A nanobody against a STAS-like domain-containing protein

The starting design is a nanobody that lies across the helices and one strand edge of a STAS-like domain-containing protein from Burkholderiaceae. All structures and binding outcomes here are computed predictions, with nothing measured.

Target: MKRLVFAPEYTDLASRRLAADLRVDVAKALVDGHFVSIDLRRVESVSESYADELFGILAIGLGLEEFVKRVAILHANGHVLRVIAQALKDRLEEGDAVAARSQIQSLVAAKHASNRRLAHC

Starting nanobody: QVQLQESGGGLVQAGGSLRLSCAASGTTSGFTYDGWYRQAPGKQREWVAGILFGDVTFYADFVKGRFTISRDNAKNTVFLQMNSLKPEDTAVYYCNRYDLSSDDTNGPWGKGTQVTVSS

A model of the two together, with the target as the first chain:
């Protein structure tokens, strides 16, 4: 078991594309059984989209408990932490809402026995 | 060095309520994830609820709005308000803290507090 460190060098993290690139590297490390530290000491701000792409998507993929167990977030300032927390909440609640909506759609379809497509599946 | 101590368990009838407390001793940290877990005899420990920095909360599906997790930073204490208790909620309840500002995010488990719900 290793701990791999990723340290973005920009002070303002706003590019969803760059977030996705970093997430791919972090995800590979996690799949290989490693622990990850993301060192945000140089970071003064993070956009909501960046935080969602890097942290939100990781958290929904791992589950929140596994995420907090294996991913450390080092040296972030309070503003950055708040943005990350909100991104985690938004993504995890979106996942729950999708699951609930799909269950309701299945029940409605079965009850009416009609030729209705599921909304987006 | 952080130590966690659970309290507030006891015997209660189905439909009743209990409030569990998880008191943390040591330096207060605002960058944590605190979770409540439970373990019934012969079963694996399962996650119940969590509270993340910024007071962002998460719940297991089986609680379905019956439980509320909260935190009092001044007391360095995390609470679990359990309402509408059912016999299947009977278990030893544990709190645990992950400090995301540390390379070793894991914290120690407490001794737990017994919750017994009679029908």
């Amino acid at each position: 078991m290793k701990r791999l460190v990723f340290a973005p060098e920009y002070t303002d993290l706003a590019s969803r594309r760059l977030a996705a690139d970093l997430r791919v590297d972090v995800a590979k490390a996690l799949v290989d059984g490693h622990f990850v530290s993301i060192d945000l000491r140089r970071v003064e701000s993070v956009s909501e989209s960046y935080a969602d792409e890097l942290f939100g998507i990781l958290a929904i993929g791992l589950g929140l408990e596994e995420f907090v167990k294996r991913v450390a977030i080092l040296h972030a300032n309070g503003h950055v932490l708040r943005v990350i927390a909100q991104a985690l909440k938004d993504r995890l609640e979106e996942g729950d809402a999708v699951a609930a909506r799909s269950q309701i759609q299945s029940l409605v379809a079965a009850k009416h026995a009609s030729n209705r497509r599921l909304a987006h599946c | 060095q952080v130590q966690l101590q659970e309290s507030g368990g006891g015997l209660v009838q189905a439909g009743g309520s209990l409030r569990l407390s998880c008191a943390a001793s040591g330096t207060t940290s605002g960058f944590t994830y605190d979770g409540w877990y439970r373990q019934a005899p012969g079963k694996q420990r399962e996650w119940v609820a969590g509270i993340l920095f910024g007071d962002v909360t998460f719940y297991a599906d089986f609680v379905k709005g019956r439980f509320t997790i909260s935190r009092d930073n001044a007391k360095n204490t995390v609470f679990l308000q359990m309402n509408s208790l059912k016999p299947e909620d009977t278990a030893v309840y544990y709190c645990n803290r992950y400090d995301l500002s540390s390379d070793d995010t894991n914290g120690p488990w407490g001794k737990g507090t017994q919750v017994t719900v009679s029908s």

Numbering runs sequentially along each chain, without an antibody scheme. The binder's CDR1 rests on hydrophobic target residues, CDR2 reaches the helix carrying target A85 and K89, and CDR3 runs from target V68 along the strand at I73 to R3. Framework Y37 hydrogen-bonds to target E65. Each trial makes replacements in the incumbent, the best binder so far.

1. What does Y33→V do in CDR1, where the tyrosine lies against target L64 and V68? Prediction: it impairs binding. Valine touches only V68, the pose shifts, and binder Y37 loses its hydrogen bond to target E65. The short side chain probably cannot span the hydrophobic patch.

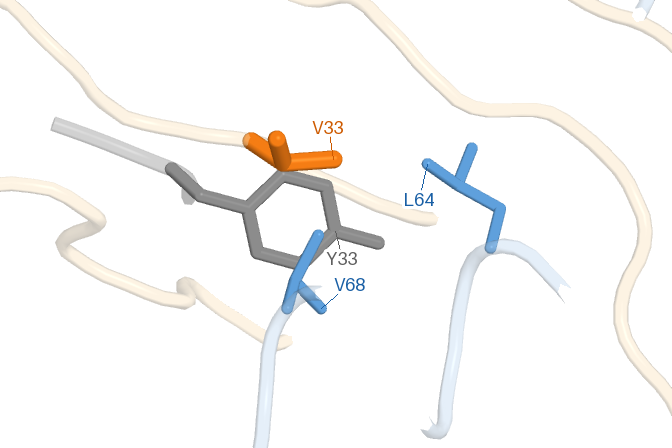
Y33→V beside target L64 and V68, with the old side chain gray, the new one orange and target residues blue. In every panel, a dashed line is a polar contact in that particular model; the description keeps to bonds found in a majority of the models.

2. How does CDR3 take L100→Y with T105→D? L100 rests on target V68 and pairs backbones with I73, while T105 touches A72 and hydrogen-bonds to the backbone of V68 and K69. Prediction: a large loss, with no reliable pose. Tyrosine may crowd the site, or aspartate may fail to supply threonine's hydrogen-bond donor, but the effects cannot be separated.

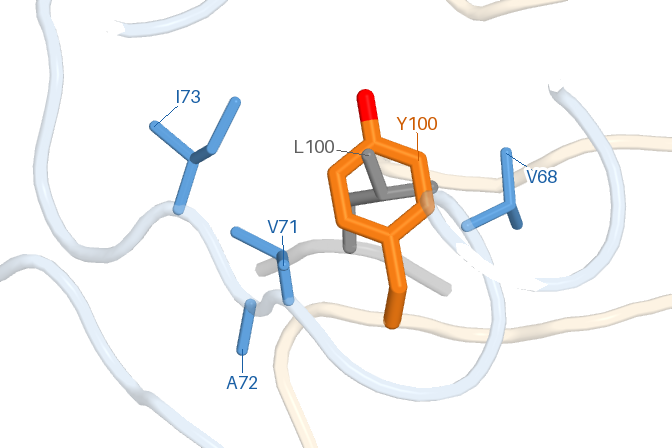
L100→Y beside target V68, V71, A72 and I73.

3. What about L52→Y in CDR2 with N106→L in CDR3? L52 grazes target L88, and N106 has no lasting contact. Prediction: binding is greatly impaired, and the model cannot place the nanobody with confidence. The sparse original contacts do not explain why.

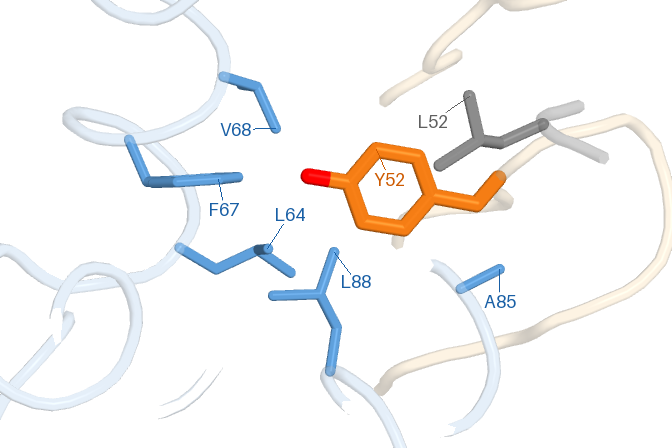
L52→Y beside target L64, F67, V68, A85 and L88.

4. What happens with Y33→F and F53→E together? Y33 covers target L64 and V68, and F53 in CDR2 leans on A85. Prediction: a gain, making this the incumbent. F33 keeps both contacts, while E53 only brushes target L81 and A85. Binder F58 picks up target L88, although Y37 loses its bond to E65. A ring without a hydroxyl may suit the hydrophobic patch, but this trial alone cannot divide the credit.

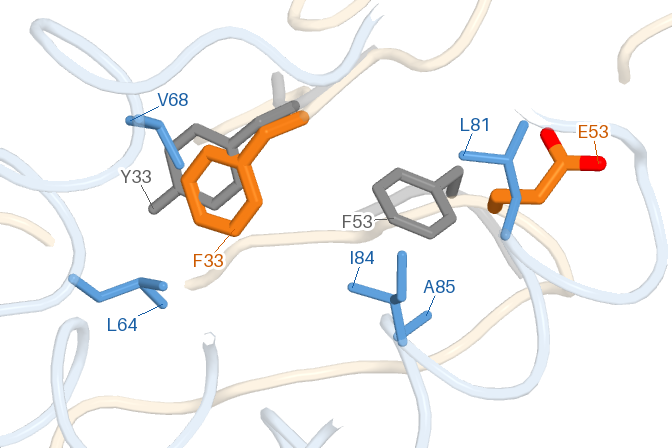
Y33→F and F53→E beside target L64, V68, L81, I84 and A85.

5. How do Y98→K and D103→Q fare in CDR3? Y98 lies on target V68 and K69. D103 rests on target R3, bonds to it through the backbone, and hydrogen-bonds to S37. Prediction: the pair impairs binding severely. K98 keeps the same neighbours, and Q103 trades the S37 bond for contact with target L74. Putting a positive charge beside target K69, or removing a negative one beside R3, could be responsible.

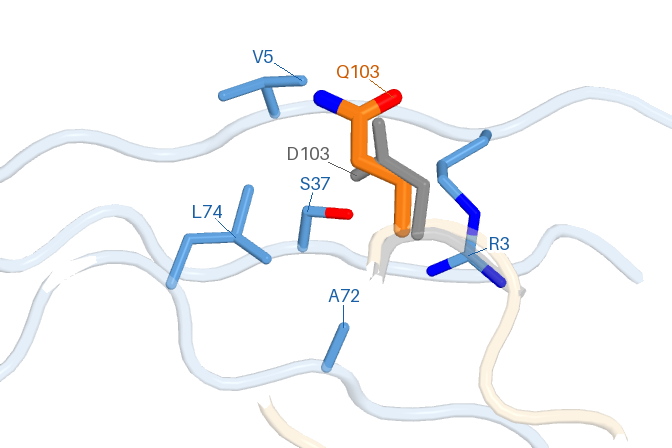
D103→Q beside target R3, V5, S37, A72 and L74.

6. Does G54→A matter, at a CDR2 position with no stable target contact? Prediction: essentially no change, so the incumbent stays. The added methyl just reaches target R82, apparently too lightly to count.

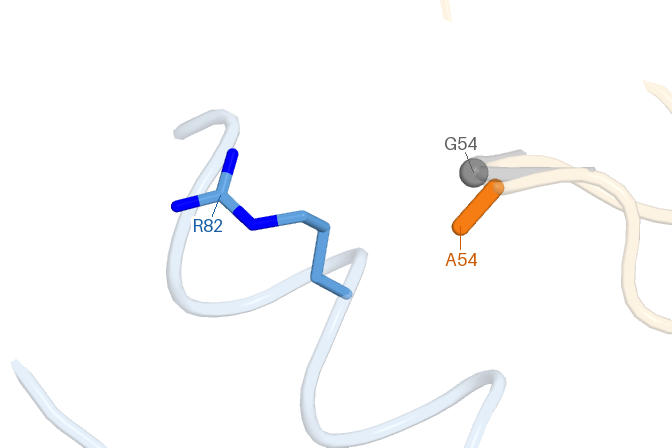
G54→A beside target R82.

7. What if F33→Y restores the hydroxyl on the ring covering target L64 and V68? Prediction: a loss. Binder Y33 and Y37 both hydrogen-bond to target E65, but the pose shifts. In CDR2, V56 leaves target A85, T57 loses its backbone bond to K89, and F58 leaves L88. The new polar bonds seem to cost more in fit than they return. This isolates phenylalanine as the preferred residue of the two.

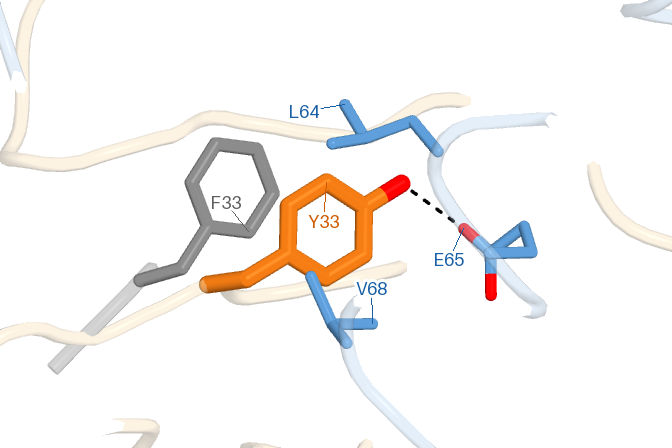
F33→Y beside target L64, E65 and V68.

8. What follows from E53→Y with Y98→L? E53 skims target L81 and A85, and Y98 sits against V68 and K69. Prediction: a steep loss, without a trustworthy pose. Both trials that remove the ring at 98 have gone badly, which suggests it matters, though each includes another replacement.

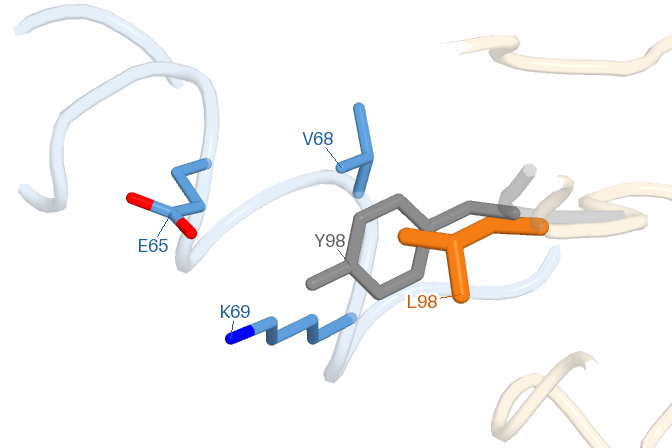
Y98→L beside target E65, V68 and K69.

9. What does Y98→P do alone to the position contacting target V68 and K69? Prediction: it impairs binding. Proline keeps V68 but loses K69. Since lysine touches both and its design also suffers, the broad aromatic face may matter more than reach alone. Proline may also strain the backbone.

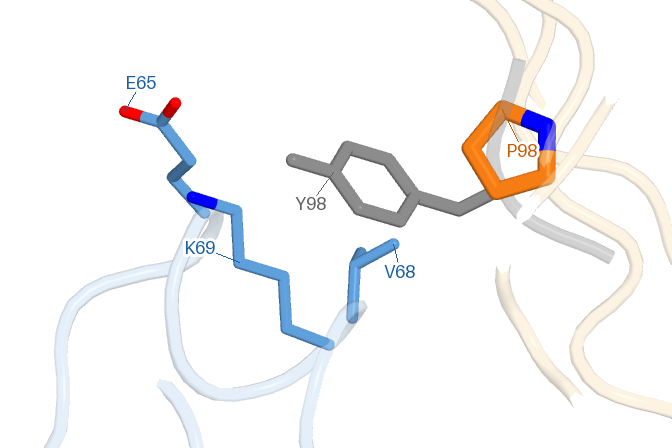
Y98→P beside target E65, V68 and K69.

10. And S101→G, where the CDR3 serine makes only glancing contact with target I73 and L74? Prediction: binding improves, and glycine is carried forward. The contacts are unchanged and do not explain the gain. Perhaps glycine's backbone freedom eases the turn next to binder L100.

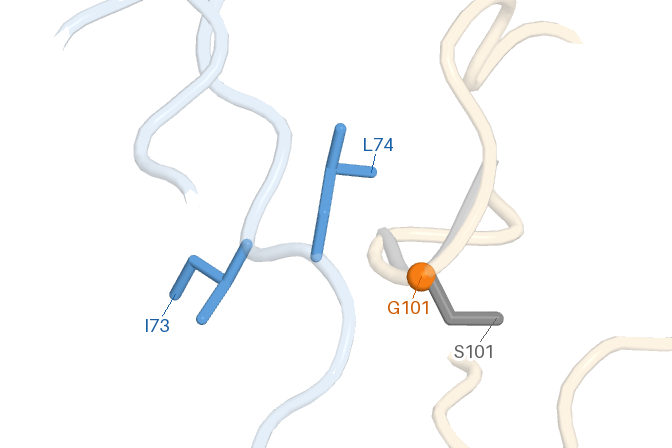
S101→G beside target I73 and L74.

11. How does F33→L compare with the ring that sits on target L64 and V68? Prediction: a large loss. Leucine touches both, but framework W47 loses target L64. An unfavourable approach between binder D61 and target D96 also disappears, without rescuing the design. Hydrophobicity alone seems insufficient, and the flat ring may help seat its neighbours.

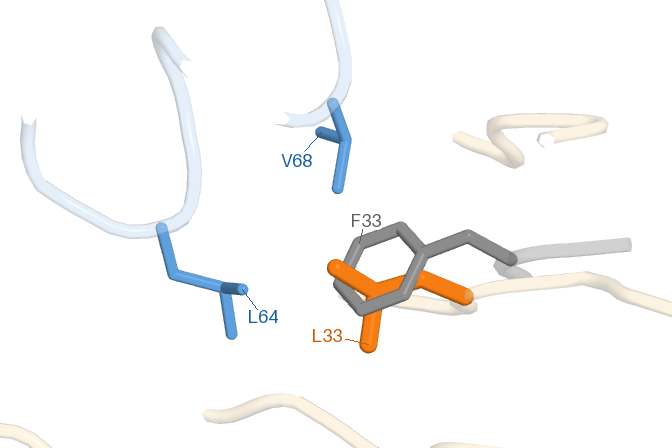
F33→L beside target L64 and V68.

12. What comes of G101→A with S102→R? G101 lightly meets target I73 and L74, and S102 lightly meets A72 and L74. Prediction: binding is strongly impaired. Those faint contacts persist and binder D103 gains target L74, but T105 loses A72 and its bonds to the backbone of V68 and K69. Either replacement may reshape the loop and dislodge that anchor.

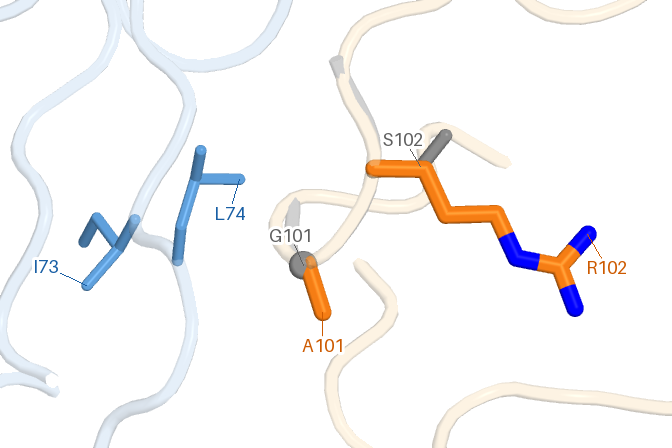
G101→A and S102→R beside target I73 and L74.

13. What is the effect of D103→V, given the aspartate's contacts with target R3 and S37? Prediction: binding stays about level, and the incumbent stands. Valine retains the backbone bond and packing with R3, gives up S37 and adds target L74. The charge appears dispensable, which makes Y98→K the likelier cause in trial 5.

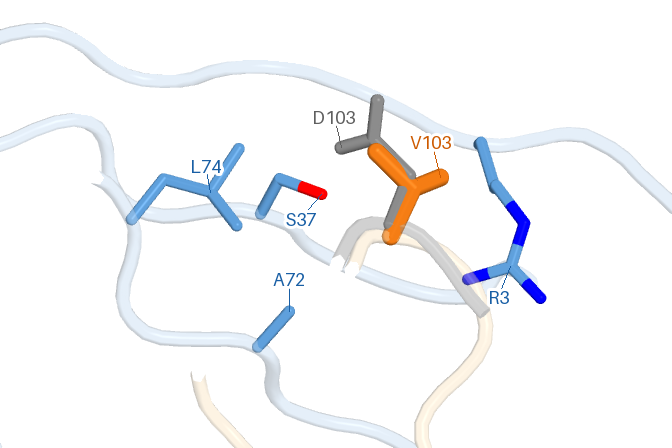
D103→V beside target R3, S37, A72 and L74.

14. How does E53→L play out, where the glutamate now only grazes target A85? Prediction: a gain, and a new incumbent. Leucine settles against target L81 and R82, and binder D55 forms a salt bridge with R82. A nonpolar side chain probably suits L81 and the arginine's hydrocarbon stem, leaving its charged tip to D55.

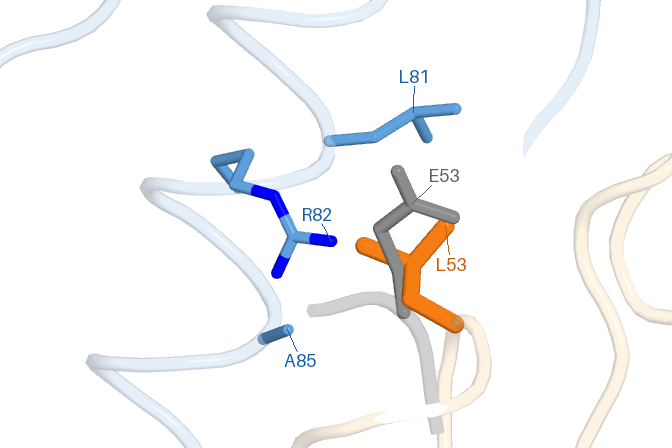
E53→L beside target L81, R82 and A85.

15. What do S102→Y and D103→M do together? S102 brushes target A72 and L74, while D103 engages R3 and S37. Prediction: they improve binding, and both join the incumbent. Y102 still touches only lightly. M103 keeps the backbone bond to R3 and lies on L74, giving up S37, while binder D104 now packs against target R3 in a salt bridge. Valine also reached L74 without a predicted gain, so the salt bridge may be what counts, though neither replacement is isolated.

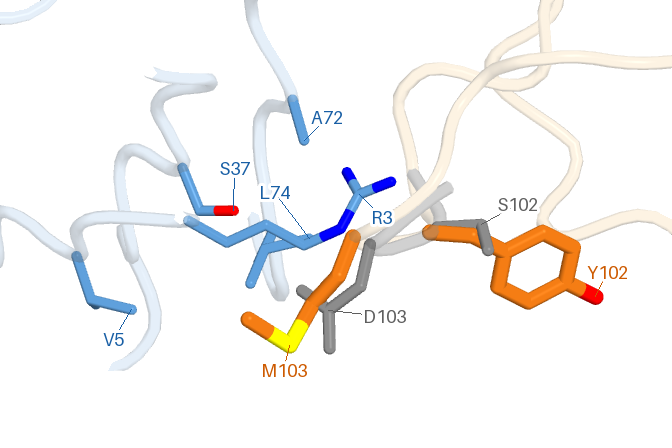
S102→Y and D103→M beside target R3, V5, S37, A72 and L74.

16. With CDR2 and CDR3 altered, how does F33→L fare at the contact with target L64 and V68? Prediction: again a large loss, this time with no dependable pose. The apparent need for a ring survives the changes elsewhere.

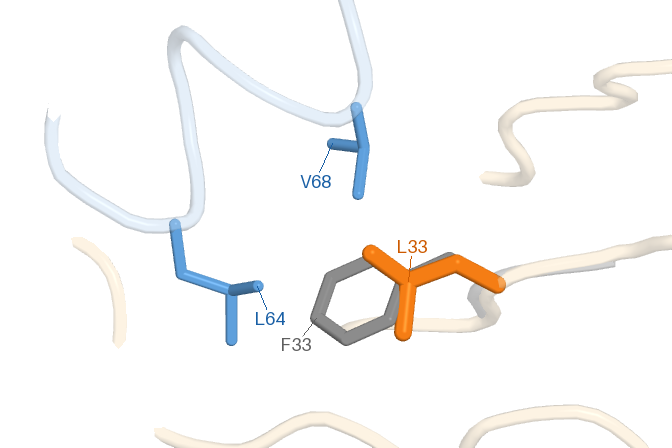
F33→L beside target L64 and V68, with the variant laid onto the earlier design's pose.

17. What does L53→Y bring to the position resting on target L81 and R82? Prediction: it impairs binding. Tyrosine keeps both contacts, but binder D55 loses its salt bridge with R82. The bulkier ring may disturb the arrangement that brings those charges together.

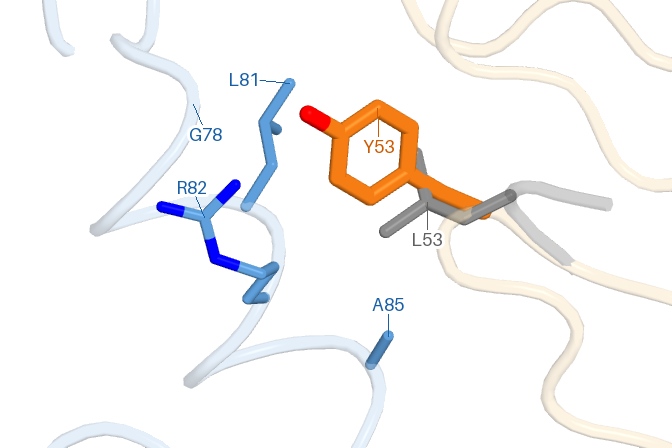
L53→Y beside target G78, L81, R82 and A85.

18. How does CDR1 respond to F31→M, where the phenylalanine contacts target I73 and L81? Prediction: a heavy loss. Methionine keeps only L81, binder W47 leaves target L64 and E65, and L53 leaves R82. The rigid ring probably bridges strand and helix in a way that steadies the wider interface.

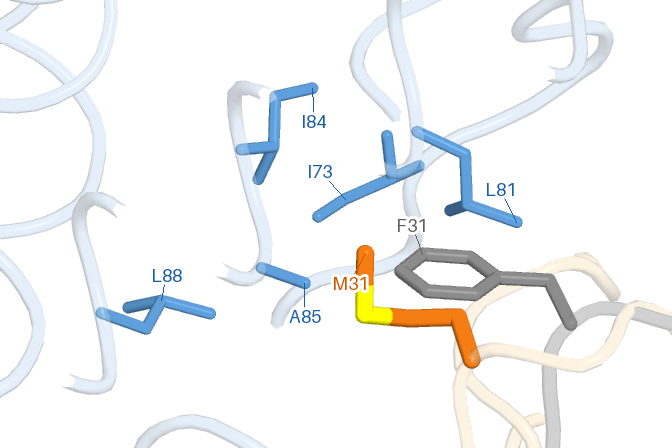
F31→M beside target I73, L81, I84, A85 and L88.

The best design is the incumbent from trial 15, carrying Y33→F, F53→L, S101→G, S102→Y and D103→M relative to the start. It is predicted to bind far better than the starting nanobody, with a confidently modelled interface.

Final nanobody: QVQLQESGGGLVQAGGSLRLSCAASGTTSGFTFDGWYRQAPGKQREWVAGILLGDVTFYADFVKGRFTISRDNAKNTVFLQMNSLKPEDTAVYYCNRYDLGYMDTNGPWGKGTQVTVSS

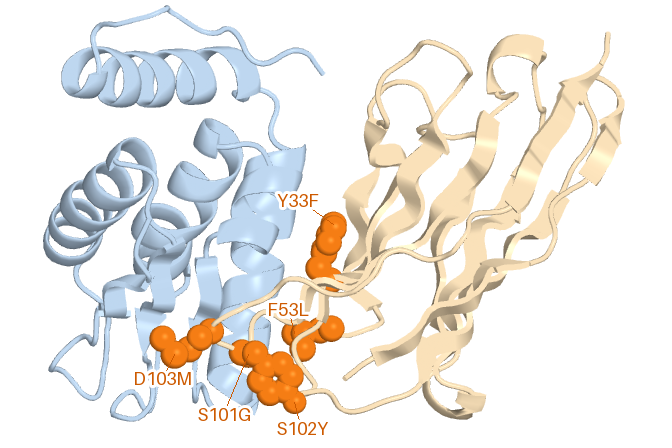
The final complex, with the target pale blue, the binder pale orange and side chains that differ from the start as orange spheres.

For this target, the predictions favor aromatic rings on the hydrophobic surface: binder F31 on target I73 and L81, F33 on L64 and V68, and Y98 on V68 and K69. Binder W47 and F58 extend the cover over target L64, though neither is varied. At 53 they favor leucine, which lets binder D55 pair with target R82.

In CDR3, they favor keeping the hydrogen bonds from L100 and T105 to the target backbone, with glycine at 101. Position 103 tolerates a nonpolar side chain, and Y102 with M103 accompanies a salt bridge from binder D104 to target R3. The changes to avoid are non-aromatic replacements at 31, 33 and 98, tyrosine at 33 or 53, and loop changes that unseat T105.